# Nanobody mutations against ribosomal protein uL23

The target was large ribosomal subunit protein uL23 from Trueperaceae.

Target sequence: MNPHDILLRPVLSEKAVNIIGAGKYSFFVHPHANRSQVKTAVERVFNVDVTKINMQNVRSKEKRLGKYVGRTPKRKKAIVTLAEGQRIQQLEGLT

Starting nanobody, numbered sequentially along the chain: EVQLVESGGGVVQPGGSLRLSCVASRITFSTDFMAWYRQTPGNQRDWLATINSRGYTAYADSVKGRFTVSRDNAKNTVYLQMNSLRPEDTALYYCRDLFGGYWGQGTLVTVSS

Structure prediction before any mutation:
């Protein structure tokens, strides 16, 4: 699976932004992604070393489209911890 | 599928300016993170700048103050304004859909007296 099929977008909530100073970055990832896939994807996309990954399932939400009712896609969130002193410069100032 | 097409490259003298364009097809720009990279032979592609759908920007230290990234979401276009060009800026310049992983074909910039 292509690394960019694993990483969907950054999580930019206040909580997620507050932990960037601790070297922790949050991403929405493919719901079937495992830790190894997420580690590899982040390291390849951003050229960094990931030392720890915490995974969470994100609750699906009900969505209405006229008379039809559906749900948002089930999502998975990953909190990655980078090696000491490393940062993802591509994302700085975008939060 | 996303298709990215860079243009605006060319030959300029040191101290000159160029404006690169990147047009995206098949996907709206309003939700995407777009970035510029450059590559010299034998080296990895170096990140230069990122712009998000809200217009916030980030720059590599090597180009901060000389390069400006901007976007026109109505035209699905991202721009890189390059001022005060130096011979070391000679490279193949790529735009990228940062999280989608799509790259353009690149546009060559040569800075030479």
């Amino acid at each position: 699976m292509n690394p960019h099929d694993i990483l969907l977008r950054p999580v930019l909530s206040e909580k997620a932004v507050n932990i960037i100073g601790a070297g922790k970055y949050s991403f929405f990832v493919h719901p079937h992604a495992n830790r190894s896939q997420v580690k590899t994807a982040v390291e390849r996309v951003f050229n960094v070393d990931v030392t720890k990954i915490n995974m969470q399932n994100v609750r699906s939400k009900e969505k209405r489209l006229g008379k039809y009712v559906g749900r948002t896609p089930k999502r998975k969130k990953a909190i990655v911890t980078l090696a000491e002193g490393q940062r993802i410069q591509q994302l700085e100032g975008l939060t | 599928e996303v298709q990215l097409v860079e243009s605006g490259g060319g030959v300029v003298q040191p101290g000159g300016s160029l404006r690169l364009s990147c047009v995206a097809s098949r996907i709206t720009f309003s939700t995407d993170f777009m970035a510029w990279y450059r590559q010299t032979p034998g080296n990895q592609r170096d990140w230069l700048a990122t712009i998000n759908s809200r217009g916030y920007t980030a720059y590599a230290d090597s180009v901060k103050g000389r390069f400006t990234v901007s976007r026109d979401n109505a035209k699905n276009t991202v721009y890189l304004q390059m001022n005060s060009l130096r011979p070391e800026d000679t490279a193949l310049y790529y735009c990228r859909d940062l999280f989608g992983g799509y790259w353009g074909q690149g546009t060559l910039v040569t800075v030479s007296s």

All structures and binding outcomes here were computed, not measured.

## CDR3 at the target's P10 and F46

The first design made F99R in the nanobody's CDR3, where F99 lay against the target's R9, P10, F27, F46 and L91. Predicted binding was weaker, and the starting sequence stayed. The complex could no longer be modelled reliably, probably because arginine put a positive charge into a mostly hydrophobic patch, next to the target's own R9.

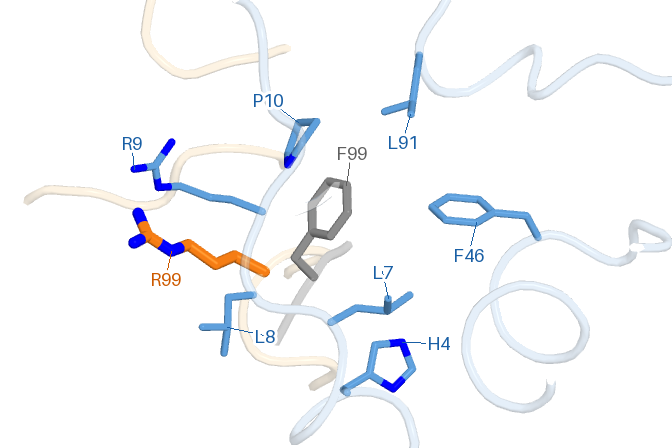
F99R overlaid on the earlier pose, with the old side chain in gray, the new one in orange and target residues including R9, P10 and F46 in blue. The close-ups each come from a single predicted structure, whose polar contacts are dashed; the description keeps to bonds found in a majority of the models.

## CDR2 and the target's C-terminal tail

R54E reversed the charge of a CDR2 residue that had no stable contact with the target. The modelled interaction got stronger, making this the best design so far. E54 made no steady contact either, although the nanobody's F99 now also reached target L7. Longer-range electrostatics might have helped, but the contacts gave no direct explanation.

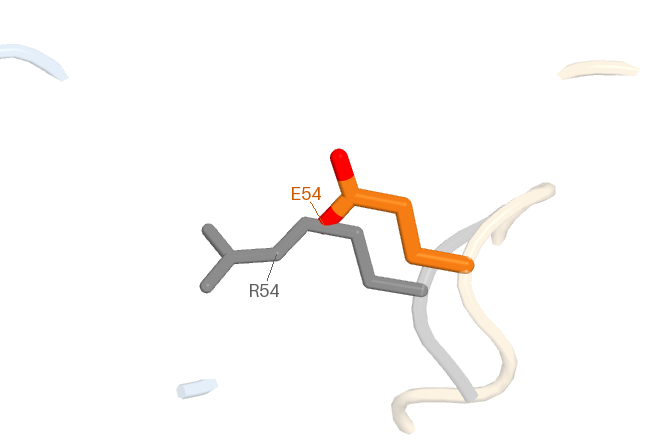
R54E, with no target residue close enough to show.

Next came A58Y, at a CDR2 alanine that rested on target L94. This design was expected to be a much weaker binder and was dropped. It had no dependable pose, which suggested too little room for a tyrosine ring beside the target's tail.

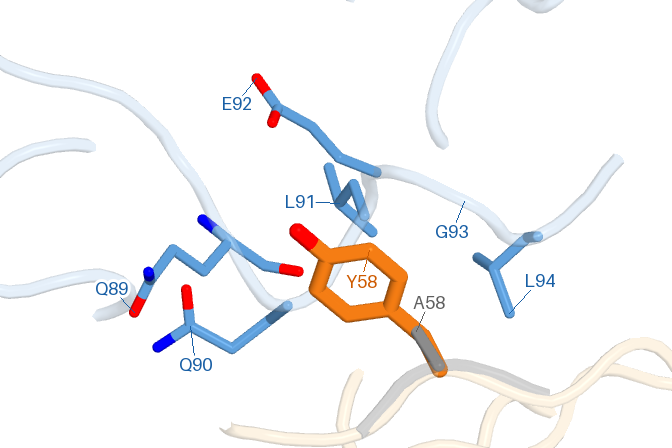
A58Y overlaid on the earlier pose, beside target residues Q89 to L94.

Y56L replaced a CDR2 tyrosine that touched the target's L94 and T95. Predicted binding was essentially unchanged, so the tyrosine stayed. Leucine kept the contact with L94 and lost the one with T95, implying that the aromatic ring was dispensable in this setting.

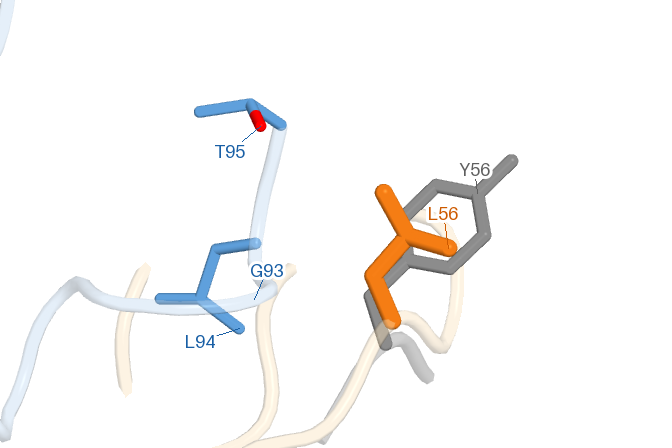
Y56L near the target's G93, L94 and T95.

G55E and Y56N were then made together in CDR2. G55 had no regular partner, while Y56 sat against target L94 and T95. The pair was predicted to improve binding, and both mutations joined R54E in the best design so far. E55 grazed T95, and N56 kept both of the tyrosine's contacts. Polar side chains may have suited this end of the target chain, but neither mutation could be credited alone.

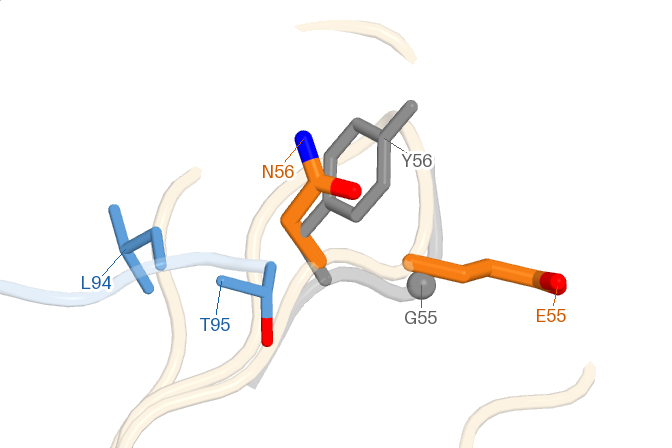
G55E and Y56N beside the target's L94 and T95.

## CDR3 and CDR1 around the hydrophobic patch

The next design combined L98F and Y102I in CDR3. L98 leaned on target F46, whereas Y102 had no consistent contact. The modelled interaction got much weaker, and neither mutation was kept. No convincing pose emerged. A larger ring might have crowded F46, though this design could not separate the two effects.

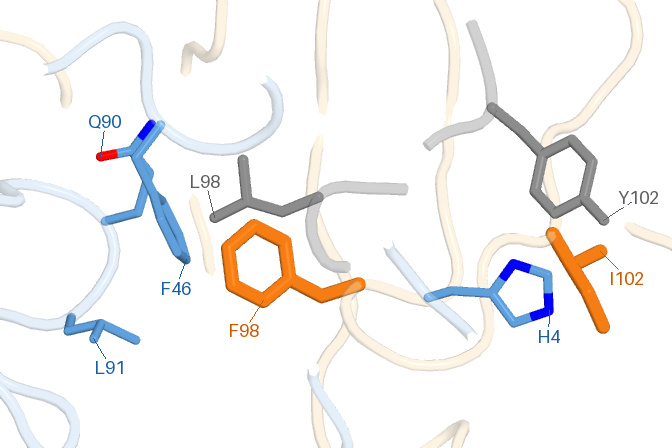
L98F and Y102I with the target's H4, F46, Q90 and L91.

T31I changed a CDR1 threonine that made no lasting contact with the target. Predicted binding stayed about the same, and T31 was retained. Isoleucine found no partner either, so its extra hydrophobic surface presumably had nothing to cover.

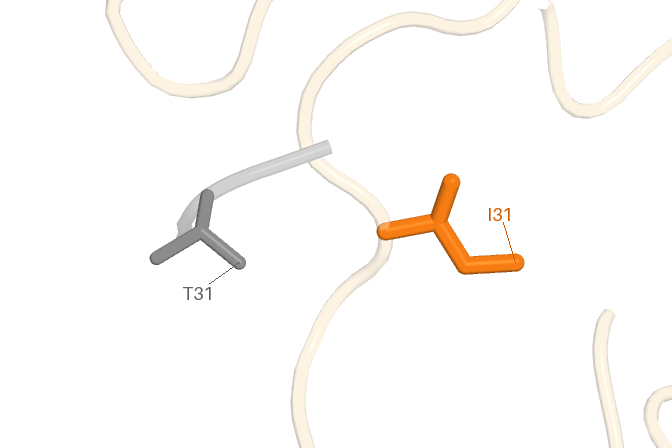
T31I, with the old binder overlaid on the new pose and no target residue within range.

Also in CDR1, F33W enlarged a ring that contacted the target's P10, L91 and L94. This design was predicted to bind more tightly and became the best so far. W33 held all three contacts and added L12, probably because the broader indole covered more of the hydrophobic surface.

Other nanobody contacts shifted too. L98 reached target Q90 and Y102 reached H4, while N56 lost its packing against L94 and T95, and T57 lost a backbone hydrogen bond with T95.

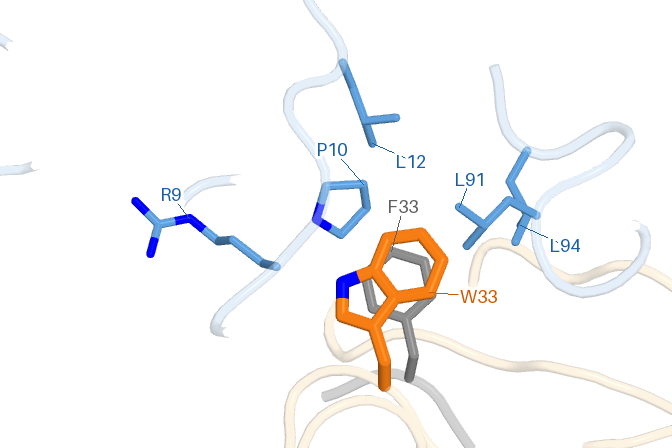
F33W among the target's P10, L12, L91 and L94.

## The surface around the target's Q90 and L94

T50S in CDR2 was paired with L98M in CDR3. T50 hydrogen-bonded to the backbone of target Q90 and touched L94, and L98 lay against F46 and Q90. Predicted binding was far weaker, so both were discarded. The model gave no trustworthy pose. Each mutation traded a branched side chain for a more flexible one, which may have loosened the fit, but their shares were unresolved.

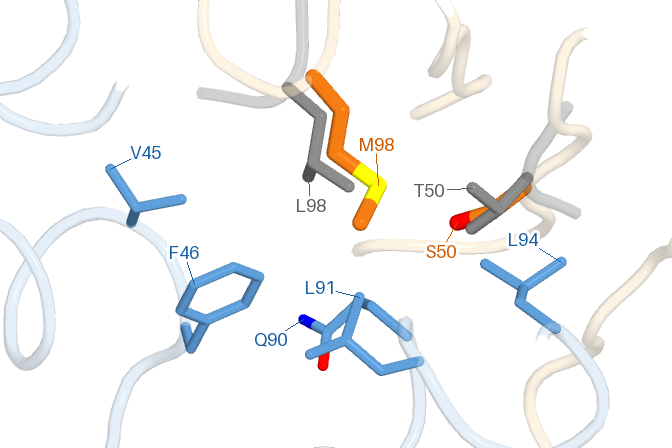
T50S and L98M near the target's F46, Q90, L91 and L94.

N56L revisited CDR2 position 56, where the asparagine now only brushed target L94. The mutation was predicted to impair binding sharply, and N56 stayed. Leucine did pack against L94, yet F99 lost contact with target L8, and G100 lost a backbone hydrogen bond to target H4.

Leucine had been about as good as tyrosine here before E55 and W33 arrived. Its effect therefore seemed to depend on the surrounding residues, perhaps through a small shift of the whole nanobody.

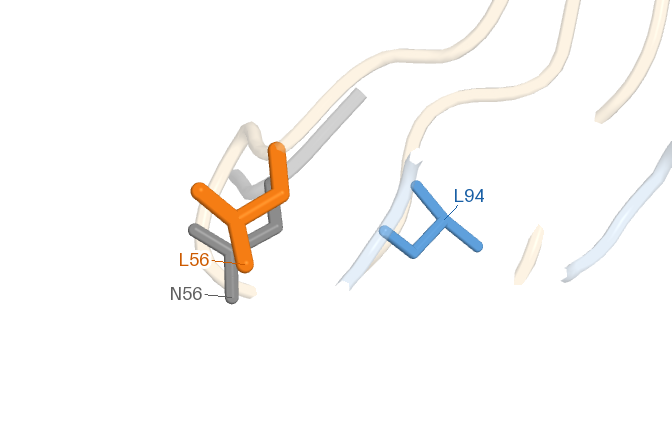
N56L beside the target's L94.

## The interface rim near the target's L8 and H4

F29D put an acidic residue in place of a CDR1 phenylalanine with no steady target contact. The result was expected to be a stronger binder and took over as the best design so far. D29 itself only skimmed target L8. Elsewhere, framework Q44 gained a hydrogen bond to target N47 and T57 regained its backbone bond with T95, while T50 came away from L94 and L98 from Q90. The benefit looked indirect, possibly a change in loop shape or charge.

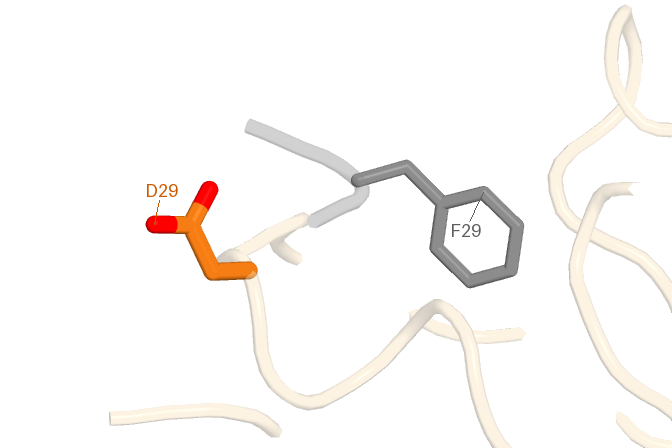
F29D, with the old binder overlaid on the new pose and no target residue near enough to draw.

Y102T shortened the CDR3 residue that by now rested against target H4. The modelled interaction became much weaker, so the tyrosine was kept. Threonine made no stable contact, and the nanobody also lost the Q44 bond to target N47 and the packing of R96 on target V45. The tyrosine's reach to H4 had probably helped steady this edge.

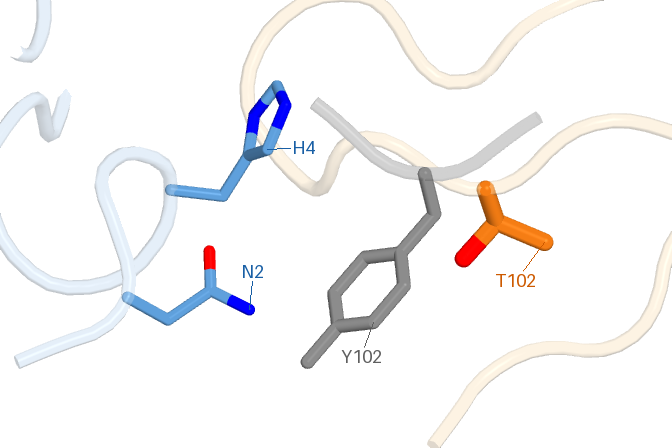
Y102T near the target's N2 and H4.

## The central contacts and neighboring CDR2 positions

L98F was next made alone, replacing the CDR3 leucine that touched target F46. This design was predicted to bind far more weakly and was set aside. Again no reliable pose was found. The mutation was thus damaging without Y102I, at least in this background, plausibly because the flat ring fitted the site poorly.

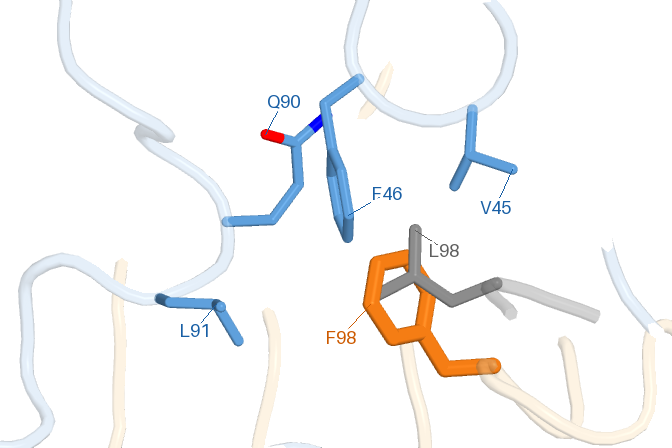
L98F with the target's V45, F46, Q90 and L91.

Another design joined the reversion W33F with N56R. W33 covered the target's P10, L12, L91 and L94, and N56 was again in contact with L94 and T95. Predicted binding was much weaker, leaving the best design so far unchanged.

F33 reached only P10 and L94, and R56 made glancing contacts with G93, L94 and T95. The nanobody's T50 regained L94, but its Q44 and T57 hydrogen bonds and the packing of R96 on target V45 disappeared. The smaller ring probably contributed, given the earlier result for F33W, though the arginine might have as well.

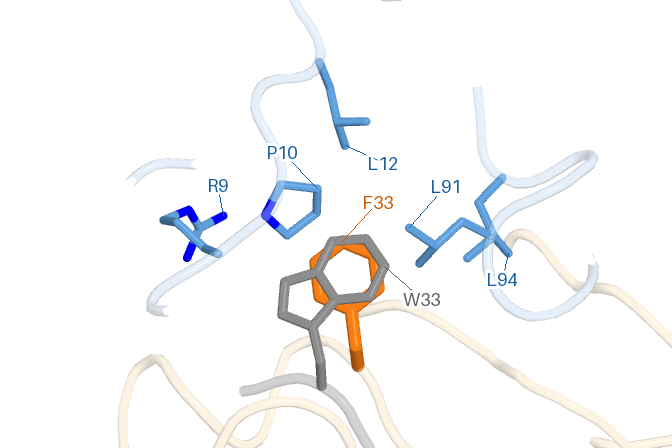
The W33F mutation with the target's P10, L12, L91 and L94.

F99Y added a hydroxyl to the CDR3 ring surrounded by the target's L7, L8, R9, P10, F27, F46 and L91. The modelled interaction got far weaker, and F99 stayed. The variant could not be placed with confidence. Like arginine, tyrosine probably brought a polar group and extra length into a snug, nonpolar pocket.

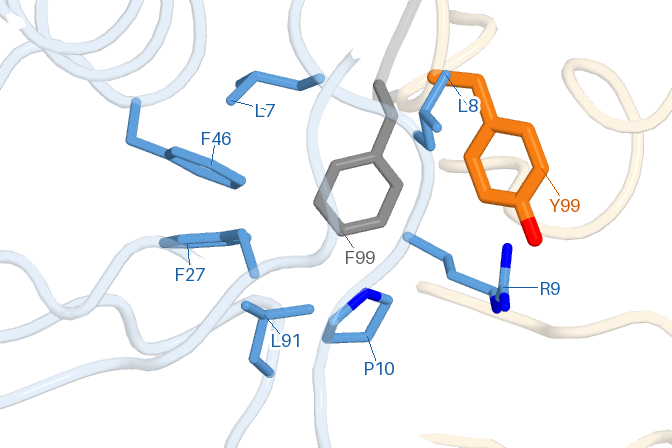
F99Y overlaid on the earlier pose, among target residues including L7, P10, F27, F46 and L91.

S53N altered a CDR2 serine with no persistent target contact. It made little difference to predicted binding and was not carried forward. Asparagine also found no partner, consistent with a position outside the contact surface.

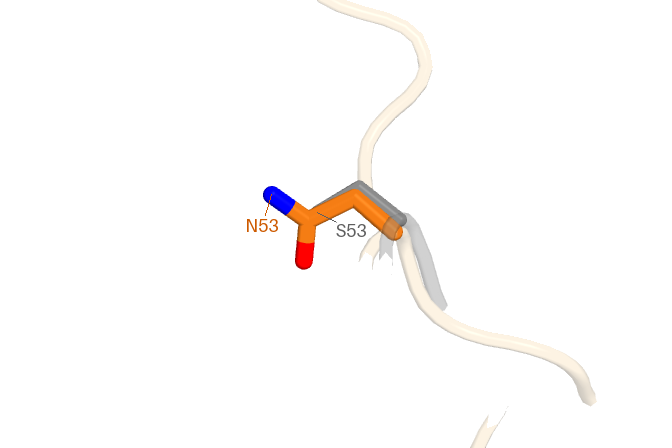
S53N, with no target residue close enough to appear.

L98S swapped the CDR3 leucine on target F46 for a small polar residue. This design was expected to be a far weaker binder, so L98 remained. No credible pose was obtained, and serine was probably too short and polar to cover F46. Since phenylalanine had also fared badly, the site appeared to favor leucine's particular size and shape.

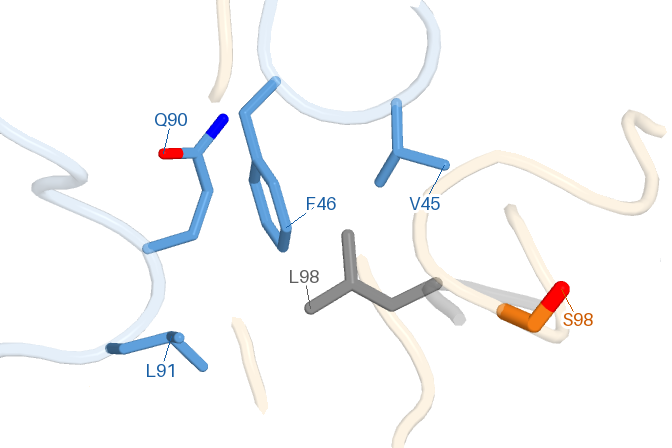
L98S overlaid on the earlier pose, near the target's V45, F46, Q90 and L91.

## What this target wants from a binder

The best design overall carried F29D, F33W, R54E, G55E and Y56N. It was predicted to bind much more tightly than the starting nanobody, with a confidently modelled interface.

Final sequence: EVQLVESGGGVVQPGGSLRLSCVASRITDSTDWMAWYRQTPGNQRDWLATINSEENTAYADSVKGRFTVSRDNAKNTVYLQMNSLRPEDTALYYCRDLFGGYWGQGTLVTVSS

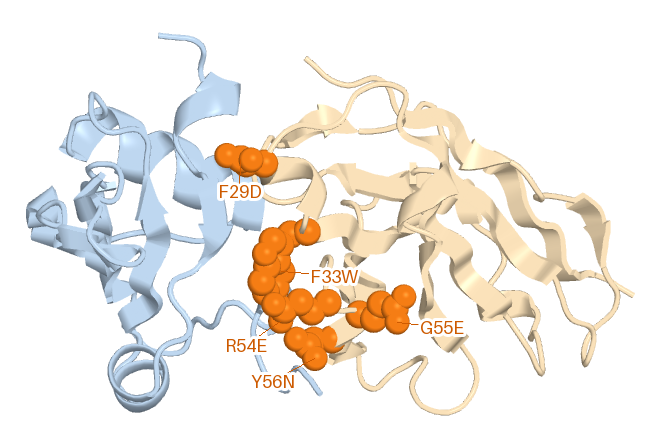
The final complex, with the target in pale blue, the nanobody in pale orange and the changed side chains as orange spheres.

The predictions favored a closely fitted hydrophobic center: phenylalanine at nanobody position 99 in the pocket around target P10, F27, F46 and L91, tryptophan at 33 extending to L12, and leucine at 98 on F46. Around it, they preferred tyrosine at 102 against target H4 and a small residue at 58 against L94.

In the final model, the nanobody's Y37 and T50 hydrogen-bonded to target Q90, Q44 to N47, R96 to V45, G100 to H4 and T57 to T95, while W47 packed against Q89 and Q90. Most of these positions were never varied. Acidic residues were favored at nanobody positions 29 and 54, for unclear reasons, and E55 with N56 was favored as a pair.

The predictions argued against polar or charged groups at 99, a ring or a small polar residue at 98, bulk at 58, a short side chain at 102, and leucine at 56 in the later background. The mutations at 31 and 53, which lacked steady target contacts, brought no predicted gain.